# Mutations in an antibody Fv against a Sphingomonadales RNA-binding protein

Target, an RNA-binding protein from Sphingomonadales (possibly a single domain of it): MRIDKLLFFLRFAKSRTLAQGWAEAGHIRVNGRRVEKASAPIAKGDVITMPIGEAVVTLKLLSLPVRRGPACEAQLCYQLID

Starting Fv: VH: QVQLQESGAELVRPGASVKLSCKASGYTIAVVPNNWVKQRPGQGLEWIGNIFAGEDEINYNQKFKDKATLTVDKSSNTAYIQLSSPTSEDSAVYYCTRLDNLKFYWGQGTTLTVSA VL: DIQLTQSPALMSASPGEKVTMTCSASSSVTNMYWYQQKPRSSPKPWIYLKGKTVSGVPARFSGSGSGTSYSLTISSMEAEDAATYYCQQLDSGYLTFGGGTKLELK

This is the structural model for those sequences.
């Protein structure tokens, strides 16, 4: 699954275009490595680190979302790491 | 690990606006929806709405759309509910709750009493 | 809007009896959450997702169901199980609660 689609489906970005910009700007890390392409592959079990507002957020993917559903549905796909 | 600490009990006059708070620890408030729930004495649970600061999204139960205003302060990791023009119908316990690690965590509740 | 209807609203059970209560949804839901609430206490998460019990919940509790029909079962009633139980869904993007089932010790 593409990182830009994932961020859109998980409701971290309001549009796929915004998610693409975040990934291409190098703001996202996957398993500790910076991604620079919006098409970067993402799989179950991956650890994603990204800026949200002034905080840095880390999550582990528990499953891949199948659609952009409500925020509570999206939350079932990941576990936040403090 | 996740803890939701709500503000203390409030006694207000009818019509006097009131703002209740819910401070989160363990995770940033910006990345998950913060839900508010009302329970009148001896009655069931009513969802008021939620706020998802990560997308600037606020959702209200239609019943509470003109009663409640939800906000967050990301820097203090605190969610707020403001109740406009309170009446005796607004006397209740107000809970905040959020989904984390596939389970809902609840604050201890804030009792609001609107004096007649 | 998904409405949740709990049945029965009130029931009694003696120690050792099997207890089953139901939660019906107006349209299909994927997951069901259950809460136990005792007087003067906040609701306590009890069962989540598709019937998983929260840590510390006694093994006599189970949840089951799918689609529009879900249930909470106590295999053998104990006095401490007397409480009000609420079901809750989140599929609509909004949290919806059932009206509750009050379980009393007979």
């Amino acid at each position: 699954m593409r990182i830009d689609k994932l961020l859109f489906f998980l409701r971290f970005a309001k549009s796929r275009t915004l998610a693409q910009g975040w990934a291409e700007a190098g703001h996202i890390r996957v398993n500790g490595r910076r991604v620079e392409k919006a098409s970067a592959p993402i799989a179950k079990g991956d650890v994603i680190t990204m800026p949200i507002g002034e905080a840095v957020v880390t999550l582990k993917l528990l499953s891949l979302p199948v659609r952009r559903g409500p925020a509570c549905e999206a939350q079932l796909c990941y576990q936040l790491i403090d | 690990q996740v803890q939701l600490q709500e503000s203390g009990a409030e006694l207000v006059r009818p019509g006097a606006s009131v703002k209740l708070s819910c401070k989160a620890s363990g995770y940033t408030i910006a990345v998950v929806p913060n839900n508010w729930v009302k329970q009148r004495p001896g009655q069931g649970l009513e969802w008021i709405g939620n706020i998802f600061a990560g997308e600037d999204e606020i959702n209200y139960n239609q019943k509470f759309k003109d009663k409640a205003t939800l906000t967050v302060d990301k820097s203090s990791n605190t969610a707020y509910i403001q109740l406009s023009s309170p009446t005796s119908e607004d006397s209740a316990v107000y809970y905040c709750t959020r989904l984390d690690n596939l389970k809902f965590y609840w604050g201890q509740g804030t009792t609001l009493t609107v004096s007649a | 809007d998904i409405q949740l209807t709990q049945s029965p609203a009130l029931m009694s059970a003696s120690p050792g009896e099997k207890v089953t209560m139901t939660c019906s949804a107006s349209s299909s839901v994927t997951n069901m959450y259950w809460y136990q609430q005792k007087p003067r206490s906040s609701p306590k998460p009890w069962i989540y997702l598709k019937g998983k019990t929260v840590s510390g919940v006694p093994a006599r509790f189970s949840g089951s169901g799918s689609g529009t029909s879900y249930s909470l079962t106590i295999s053998s009633m104990e006095a401490e199980d007397a409480a009000t139980y609420y079901c809750q869904q989140l599929d609509s993007g909004y949290l919806t609660f059932g009206g509750g089932t009050k379980l009393e010790l007979k």

Numbering is sequential along each chain. Binder residues are prefixed VH or VL, and unprefixed residues belong to the target. All structures and binding effects here were computed, and none was measured in the laboratory.

The site had a basic patch formed by loop residues R11, K14 and R68, a helical stretch including A71, C72, Q75 and L76, and a strand surface including A55, V57, Q79 and L80. In the starting model, CDR-H2 faced the basic patch, CDR-H1 and CDR-H3 shared the helix and strands, and CDR-L3 touched C72. Each variant was built on and compared with the parent, the best design up to that point.

## VH D100N

VH D100, in CDR-H3, only grazed L80. The D100N variant was predicted to bind much more tightly than the parent, and it became the new parent.

VH N100 packed against Q79 and L80 and hydrogen-bonded to the L80 backbone, while VH V32 replaced VH V31 against L80. An amide can donate a hydrogen bond where a carboxylate cannot, and removing the charge may also have eased repulsion from nearby D82.

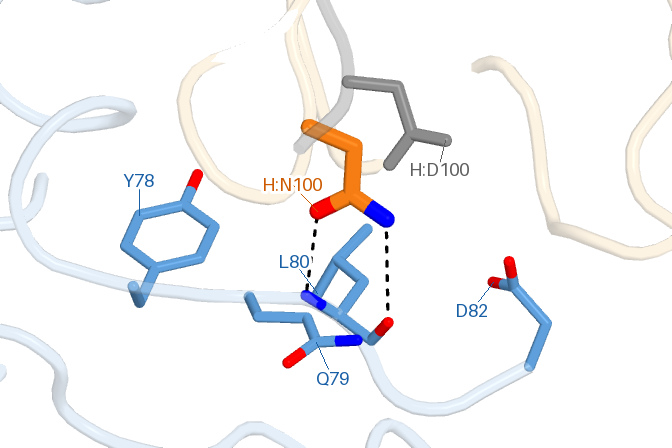
VH D100N, with the old side chain in gray, the new one in orange, and target residues Y78, Q79, L80 and D82 in blue. These views use one predicted model apiece and draw its polar contacts as dashes; a bond that most other predictions lack is treated as absent in the text.

## VH G26E/Y27G

In the parent, CDR-H1 residues VH G26 and VH Y27 both lay at the fringe of D82. By the model's reckoning, the double variant was a weaker binder, and it was dropped.

Neither new residue held a steady contact. VH N101 gained a hydrogen bond to the L80 backbone, but VH N100 lost its own, and VH T28 and VH V32 left A55 and L80. Moving the glycine and deleting the ring may have reshaped the loop, though the two mutations were not tested separately.

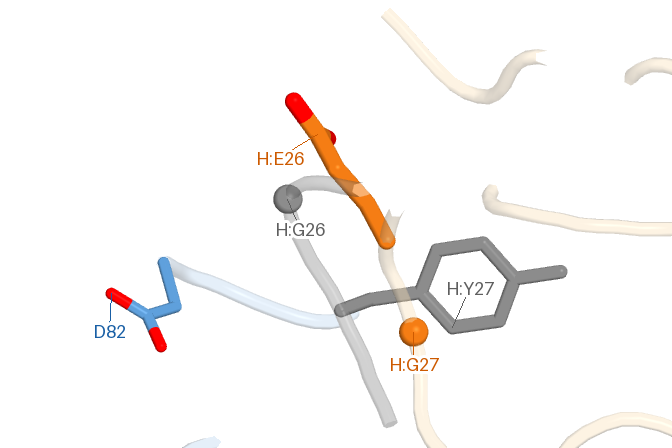
VH G26E/Y27G beside target D82.

## VH L102I

VH L102, in CDR-H3, packed against L62 and L76. The predicted effect of isoleucine here was strongly unfavorable, so leucine stayed.

The variant could not be placed reliably on the target. Isoleucine is as large and hydrophobic as leucine but branches closer to the backbone, which suggests that side-chain shape mattered at this patch.

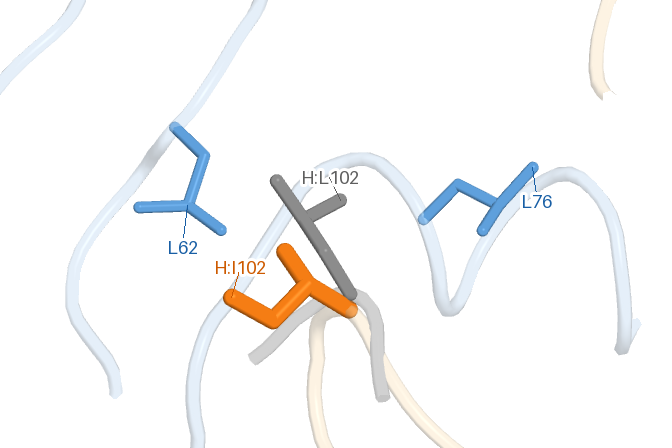
VH L102I with target L62 and L76.

## VH R98G

VH R98, at the base of CDR-H3, made only marginal contact with L80 and D82. With R98G, the binder likely ranked far below the parent, which was kept.

No dependable model of the complex emerged. Such light contacts hardly explain the loss. The arginine may have supported the loop's conformation or supplied a useful charge near D82, and glycine could do neither.

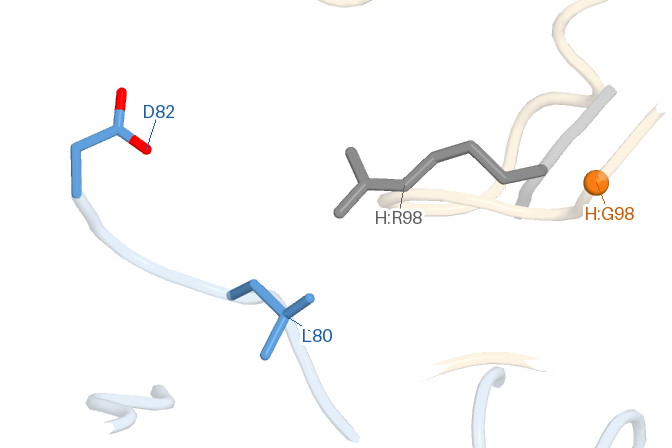
VH R98G near target L80 and D82.

## VL N31V

VL N31, in CDR-L1, just brushed L76. The computed call on replacing it with valine was strongly unfavorable, and the mutation was discarded.

The model found no convincing binding arrangement. A hydrophobic residue beside L76 looks reasonable, but the polar amide may have been better suited to this edge of the interface or to the loop itself.

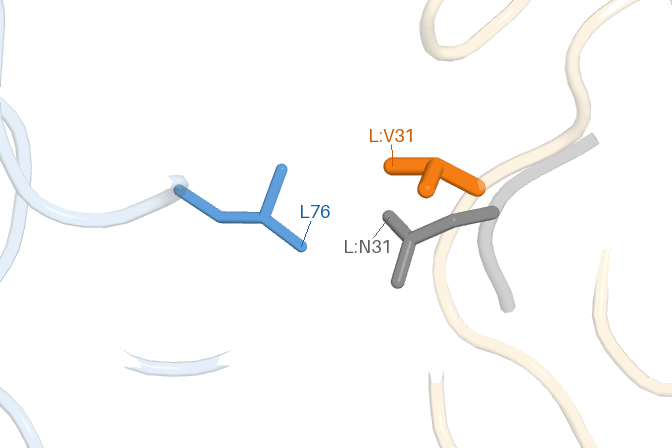
VL N31V next to target L76.

## VL N31I

This variant put isoleucine in place of the same asparagine at the edge of L76. Relative to the parent, N31I weakened the predicted interaction, so VL N31 remained.

VL I31 did pack against L76, but VH V31 lost contact with I52. Isoleucine's extra reach may explain why it fared less badly than valine, although neither β-branched hydrophobic residue matched asparagine.

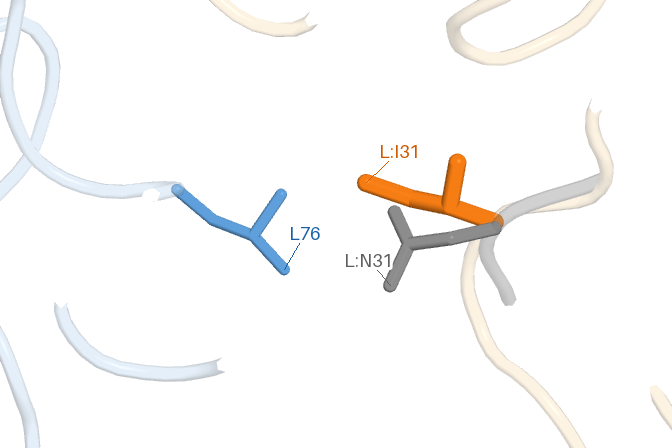
VL N31I next to target L76.

## VH N101H

VH N101, in CDR-H3, rested against Q79. The N101H variant was expected to bind about as well as the parent and was not carried forward.

VH H101 contacted L62, L76, Y78 and Q79 and hydrogen-bonded to the L76 backbone. Meanwhile, VH P33 lost Q75, VH L99 lost L76, and VH V31 displaced VH V32 at L80. The ring's gains were apparently offset by its neighbors' losses.

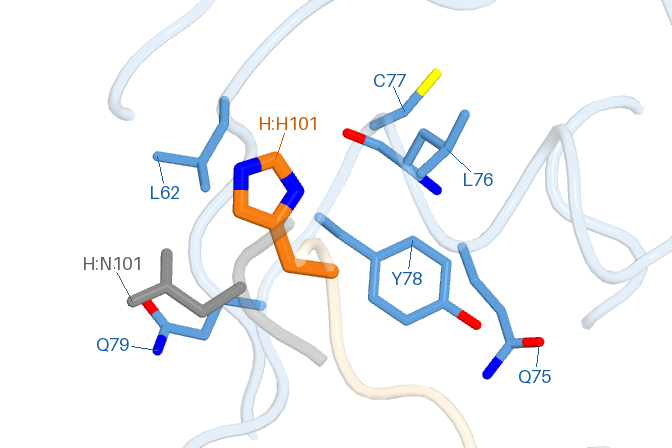
VH N101H among target L62, L76, Y78 and Q79.

## VH R98K

Lysine replaced VH R98, which skimmed L80 and D82, preserving the positive charge. The model judged this variant a much weaker binder than the parent, and arginine was retained.

As with glycine, the binding mode was unresolved, so charge alone seemed insufficient. The position probably depended on arginine's reach or on the hydrogen-bonding geometry of its flat guanidinium group.

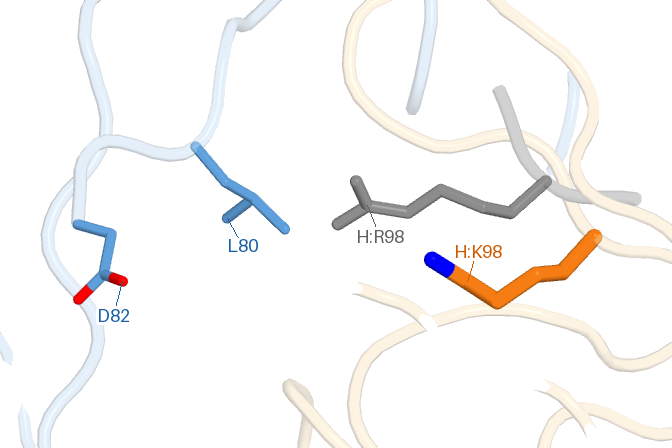
VH R98K near target L80 and D82.

## VL L90I/S92N

In CDR-L3, VL L90 packed against C72, and VL S92 lightly touched P70. The pair's predicted effect on binding was favorable, and this variant became the parent.

VL I90 contacted both C72 and L76, VL N92 hydrogen-bonded to R67, and VH E57 gained a hydrogen bond to the A71 backbone. Better packing on the helix and a longer polar side chain reaching R67 could each have helped, but their contributions were not separated.

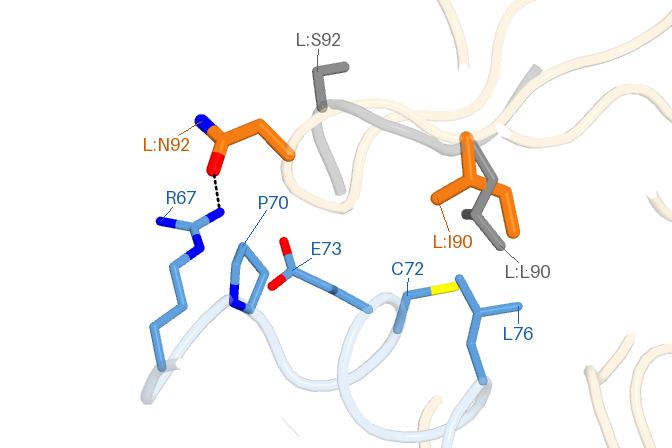
VL L90I/S92N with target R67, P70, C72 and L76.

## VH F52Y

VH F52, in CDR-H2, lay against R11 and A71. With F52Y, the binder likely ranked above the parent, and the mutation was carried forward.

VH Y52 kept both contacts and added a hydrogen bond to the R11 backbone. The hydroxyl probably supplied a polar anchor without disturbing the fit of the ring.

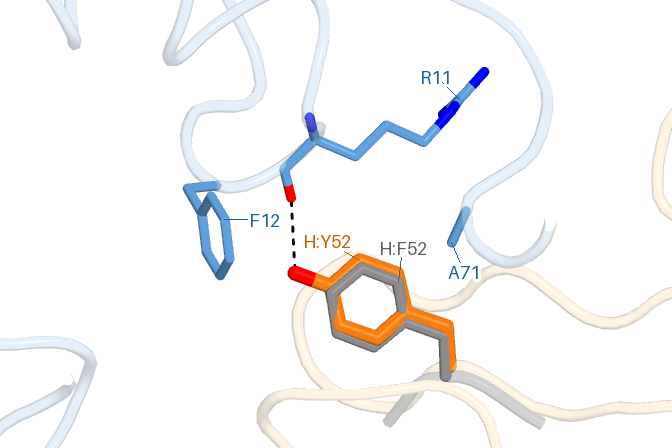
VH F52Y with target R11, F12 and A71.

## VH E55F

VH E55, in CDR-H2, formed salt bridges with R11 and R68, packed against R11 and K14, and hydrogen-bonded to the K14 backbone. The prediction for E55F was strongly unfavorable, and the parent was unchanged.

VH F55 packed against R11, F12 and A71, but the binder shifted, and VH T28, VH V31 and VH P33 lost A55, I52 and A71, respectively. Aromatic packing apparently could not replace the charge pairing that helped position the Fv.

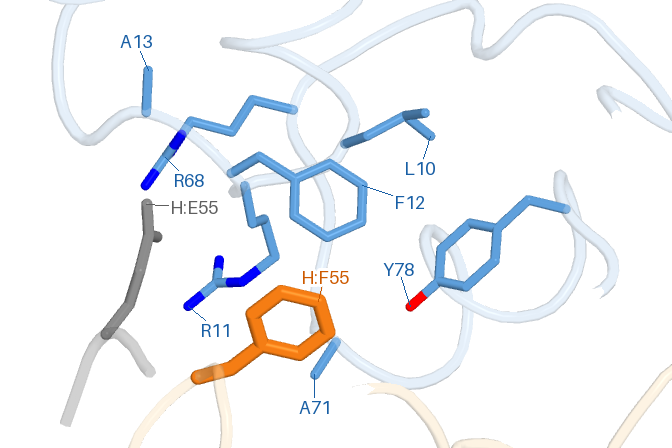
VH E55F with target R11, F12, R68 and A71.

## VH A30L/VL G93N

VH A30, in CDR-H1, had no stable target contact, and VL G93, in CDR-L3, sat at the margin of P70 and C72. Together the mutations made the modelled interaction much weaker, and neither was kept.

VH L30 reached I52, VH V31 gained F12 and L80, and VL N93 touched A71 and hydrogen-bonded to the A71 and C72 backbones. However, VH Y52 lost its hydrogen bond to R11, VH P33 left C72, and VH V2 left D82. The added bulk may have disturbed the existing fit, but the cost could not be assigned to either mutation.

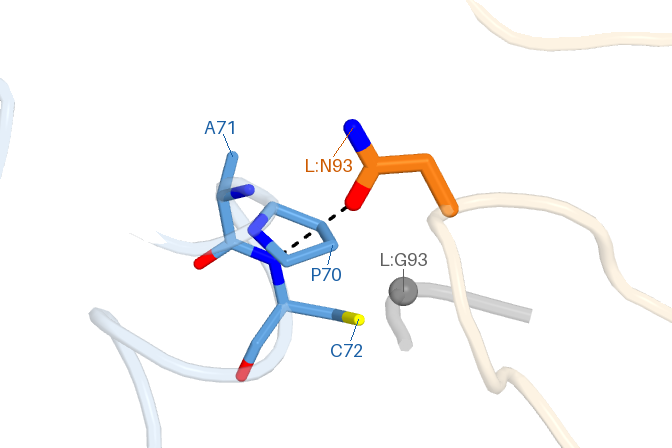
VL G93N with target P70, A71 and C72.

## VH A30L/P33L

Here A30L, at a position with no steady contact, was paired with a mutation of VH P33, the CDR-H1 residue packed against A71, C72 and Q75. The variant was predicted to bind less tightly than the parent and was set aside.

VH L30 again reached I52, while VH L33 held A71 and C72 but not Q75. The VH V31 backbone gained hydrogen bonds to Q75 and Y78, whereas those from VH L99 to Q75 and VH E55 to K14 disappeared. CDR-H1 seemed to have rearranged at the expense of the other VH loops.

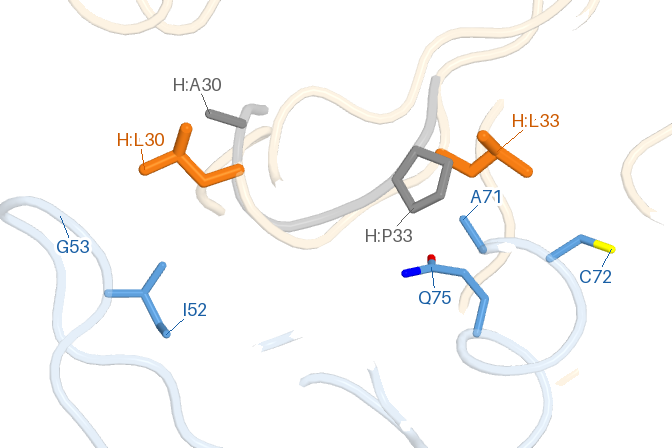
VH A30L/P33L with target I52, A71, C72 and Q75.

## VH L99I/L102Q

In CDR-H3, VH L99 packed against Q75 and L76 and hydrogen-bonded to Q75 through its backbone, while VH L102 covered L62 and L76. By the model's estimate, the double variant was a far weaker binder, and both leucines stayed.

No trustworthy complex was obtained. Placing polar glutamine on a hydrophobic patch was a plausible cause, given the earlier sensitivity of VH L102, but L99I may also have contributed.

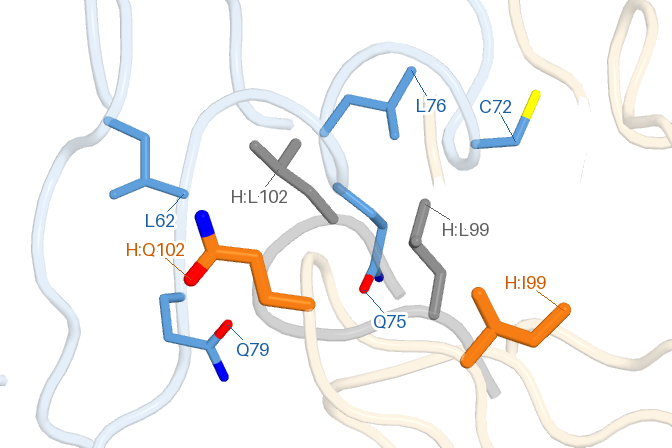
VH L99I/L102Q with target L62, Q75 and L76.

## VH P33L

This variant changed only VH P33, which sat against A71, C72 and Q75. Its computed effect on binding was unfavorable, so proline was retained.

VH L33 packed only against C72 and made a backbone hydrogen bond to Q75. The VH L99 bond to Q75 and the VH E55 bond to K14 were again lost, as was the VL N92 bond to R67. P33L was thus a predicted liability even without A30L, probably because proline's compact, rigid ring fitted the loop to the helix.

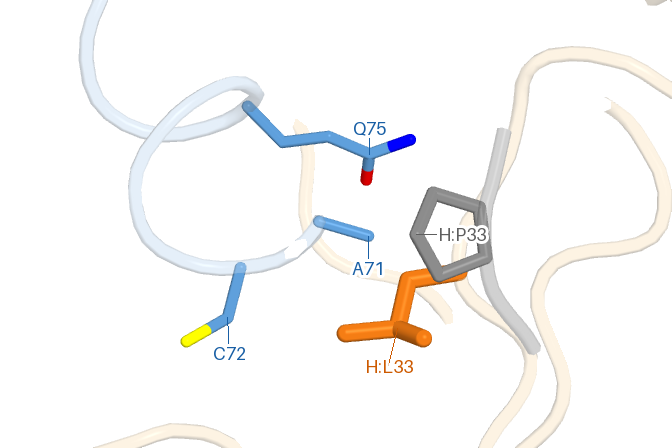
VH P33L against target A71, C72 and Q75.

## Final design

The best design carried VH F52Y/D100N and VL L90I/S92N. It was predicted to bind far more strongly than the starting Fv, with a confidently modelled interface.

Final Fv: VH: QVQLQESGAELVRPGASVKLSCKASGYTIAVVPNNWVKQRPGQGLEWIGNIYAGEDEINYNQKFKDKATLTVDKSSNTAYIQLSSPTSEDSAVYYCTRLNNLKFYWGQGTTLTVSA VL: DIQLTQSPALMSASPGEKVTMTCSASSSVTNMYWYQQKPRSSPKPWIYLKGKTVSGVPARFSGSGSGTSYSLTISSMEAEDAATYYCQQIDNGYLTFGGGTKLELK

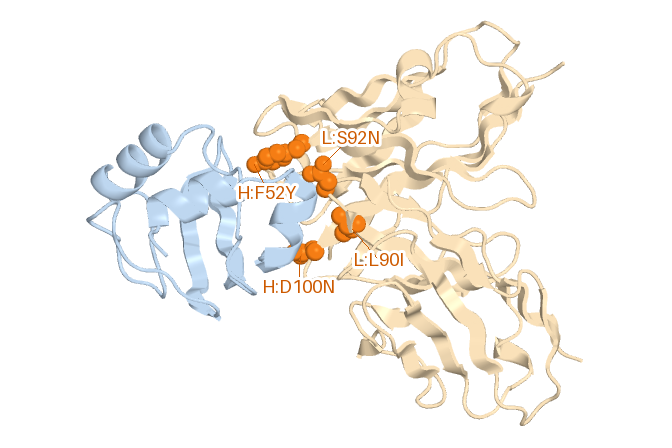
The whole final complex, with the target in pale blue, the binder in pale orange, and side chains that differ from the start as orange spheres.

## What the predictions favor against this target

At the basic patch, the predictions favored an acidic CDR-H2. VH E55 paired with R11 and R68, VH D56 with K14, and VH E57 with R11, although only VH E55 was tested. Beside them, VH Y52 combined ring packing with a hydrogen bond to the R11 backbone.

Around the helix and L62, the models favored closely fitted nonpolar residues: proline at VH 33 and leucines at VH 99 and VH 102. Isoleucine at VL 90 and asparagine at VL 92, facing C72 and R67, were favored as a pair.

Near L80 and D82, the preference was for a neutral amide at VH 100 and arginine at VH 98. In the final model, VH N100 hydrogen-bonded to both the L80 backbone and D82, and VH R98 formed a salt bridge with D82. VH 101 tolerated either asparagine or histidine.

The predictions argued against trading the VH E55 charge for an aromatic ring, replacing VH P33 with leucine, or putting valine or isoleucine at VL 31. Even the conservative swaps VH R98K and VH L102I carried large predicted costs, and new contacts tended not to help when they displaced established ones.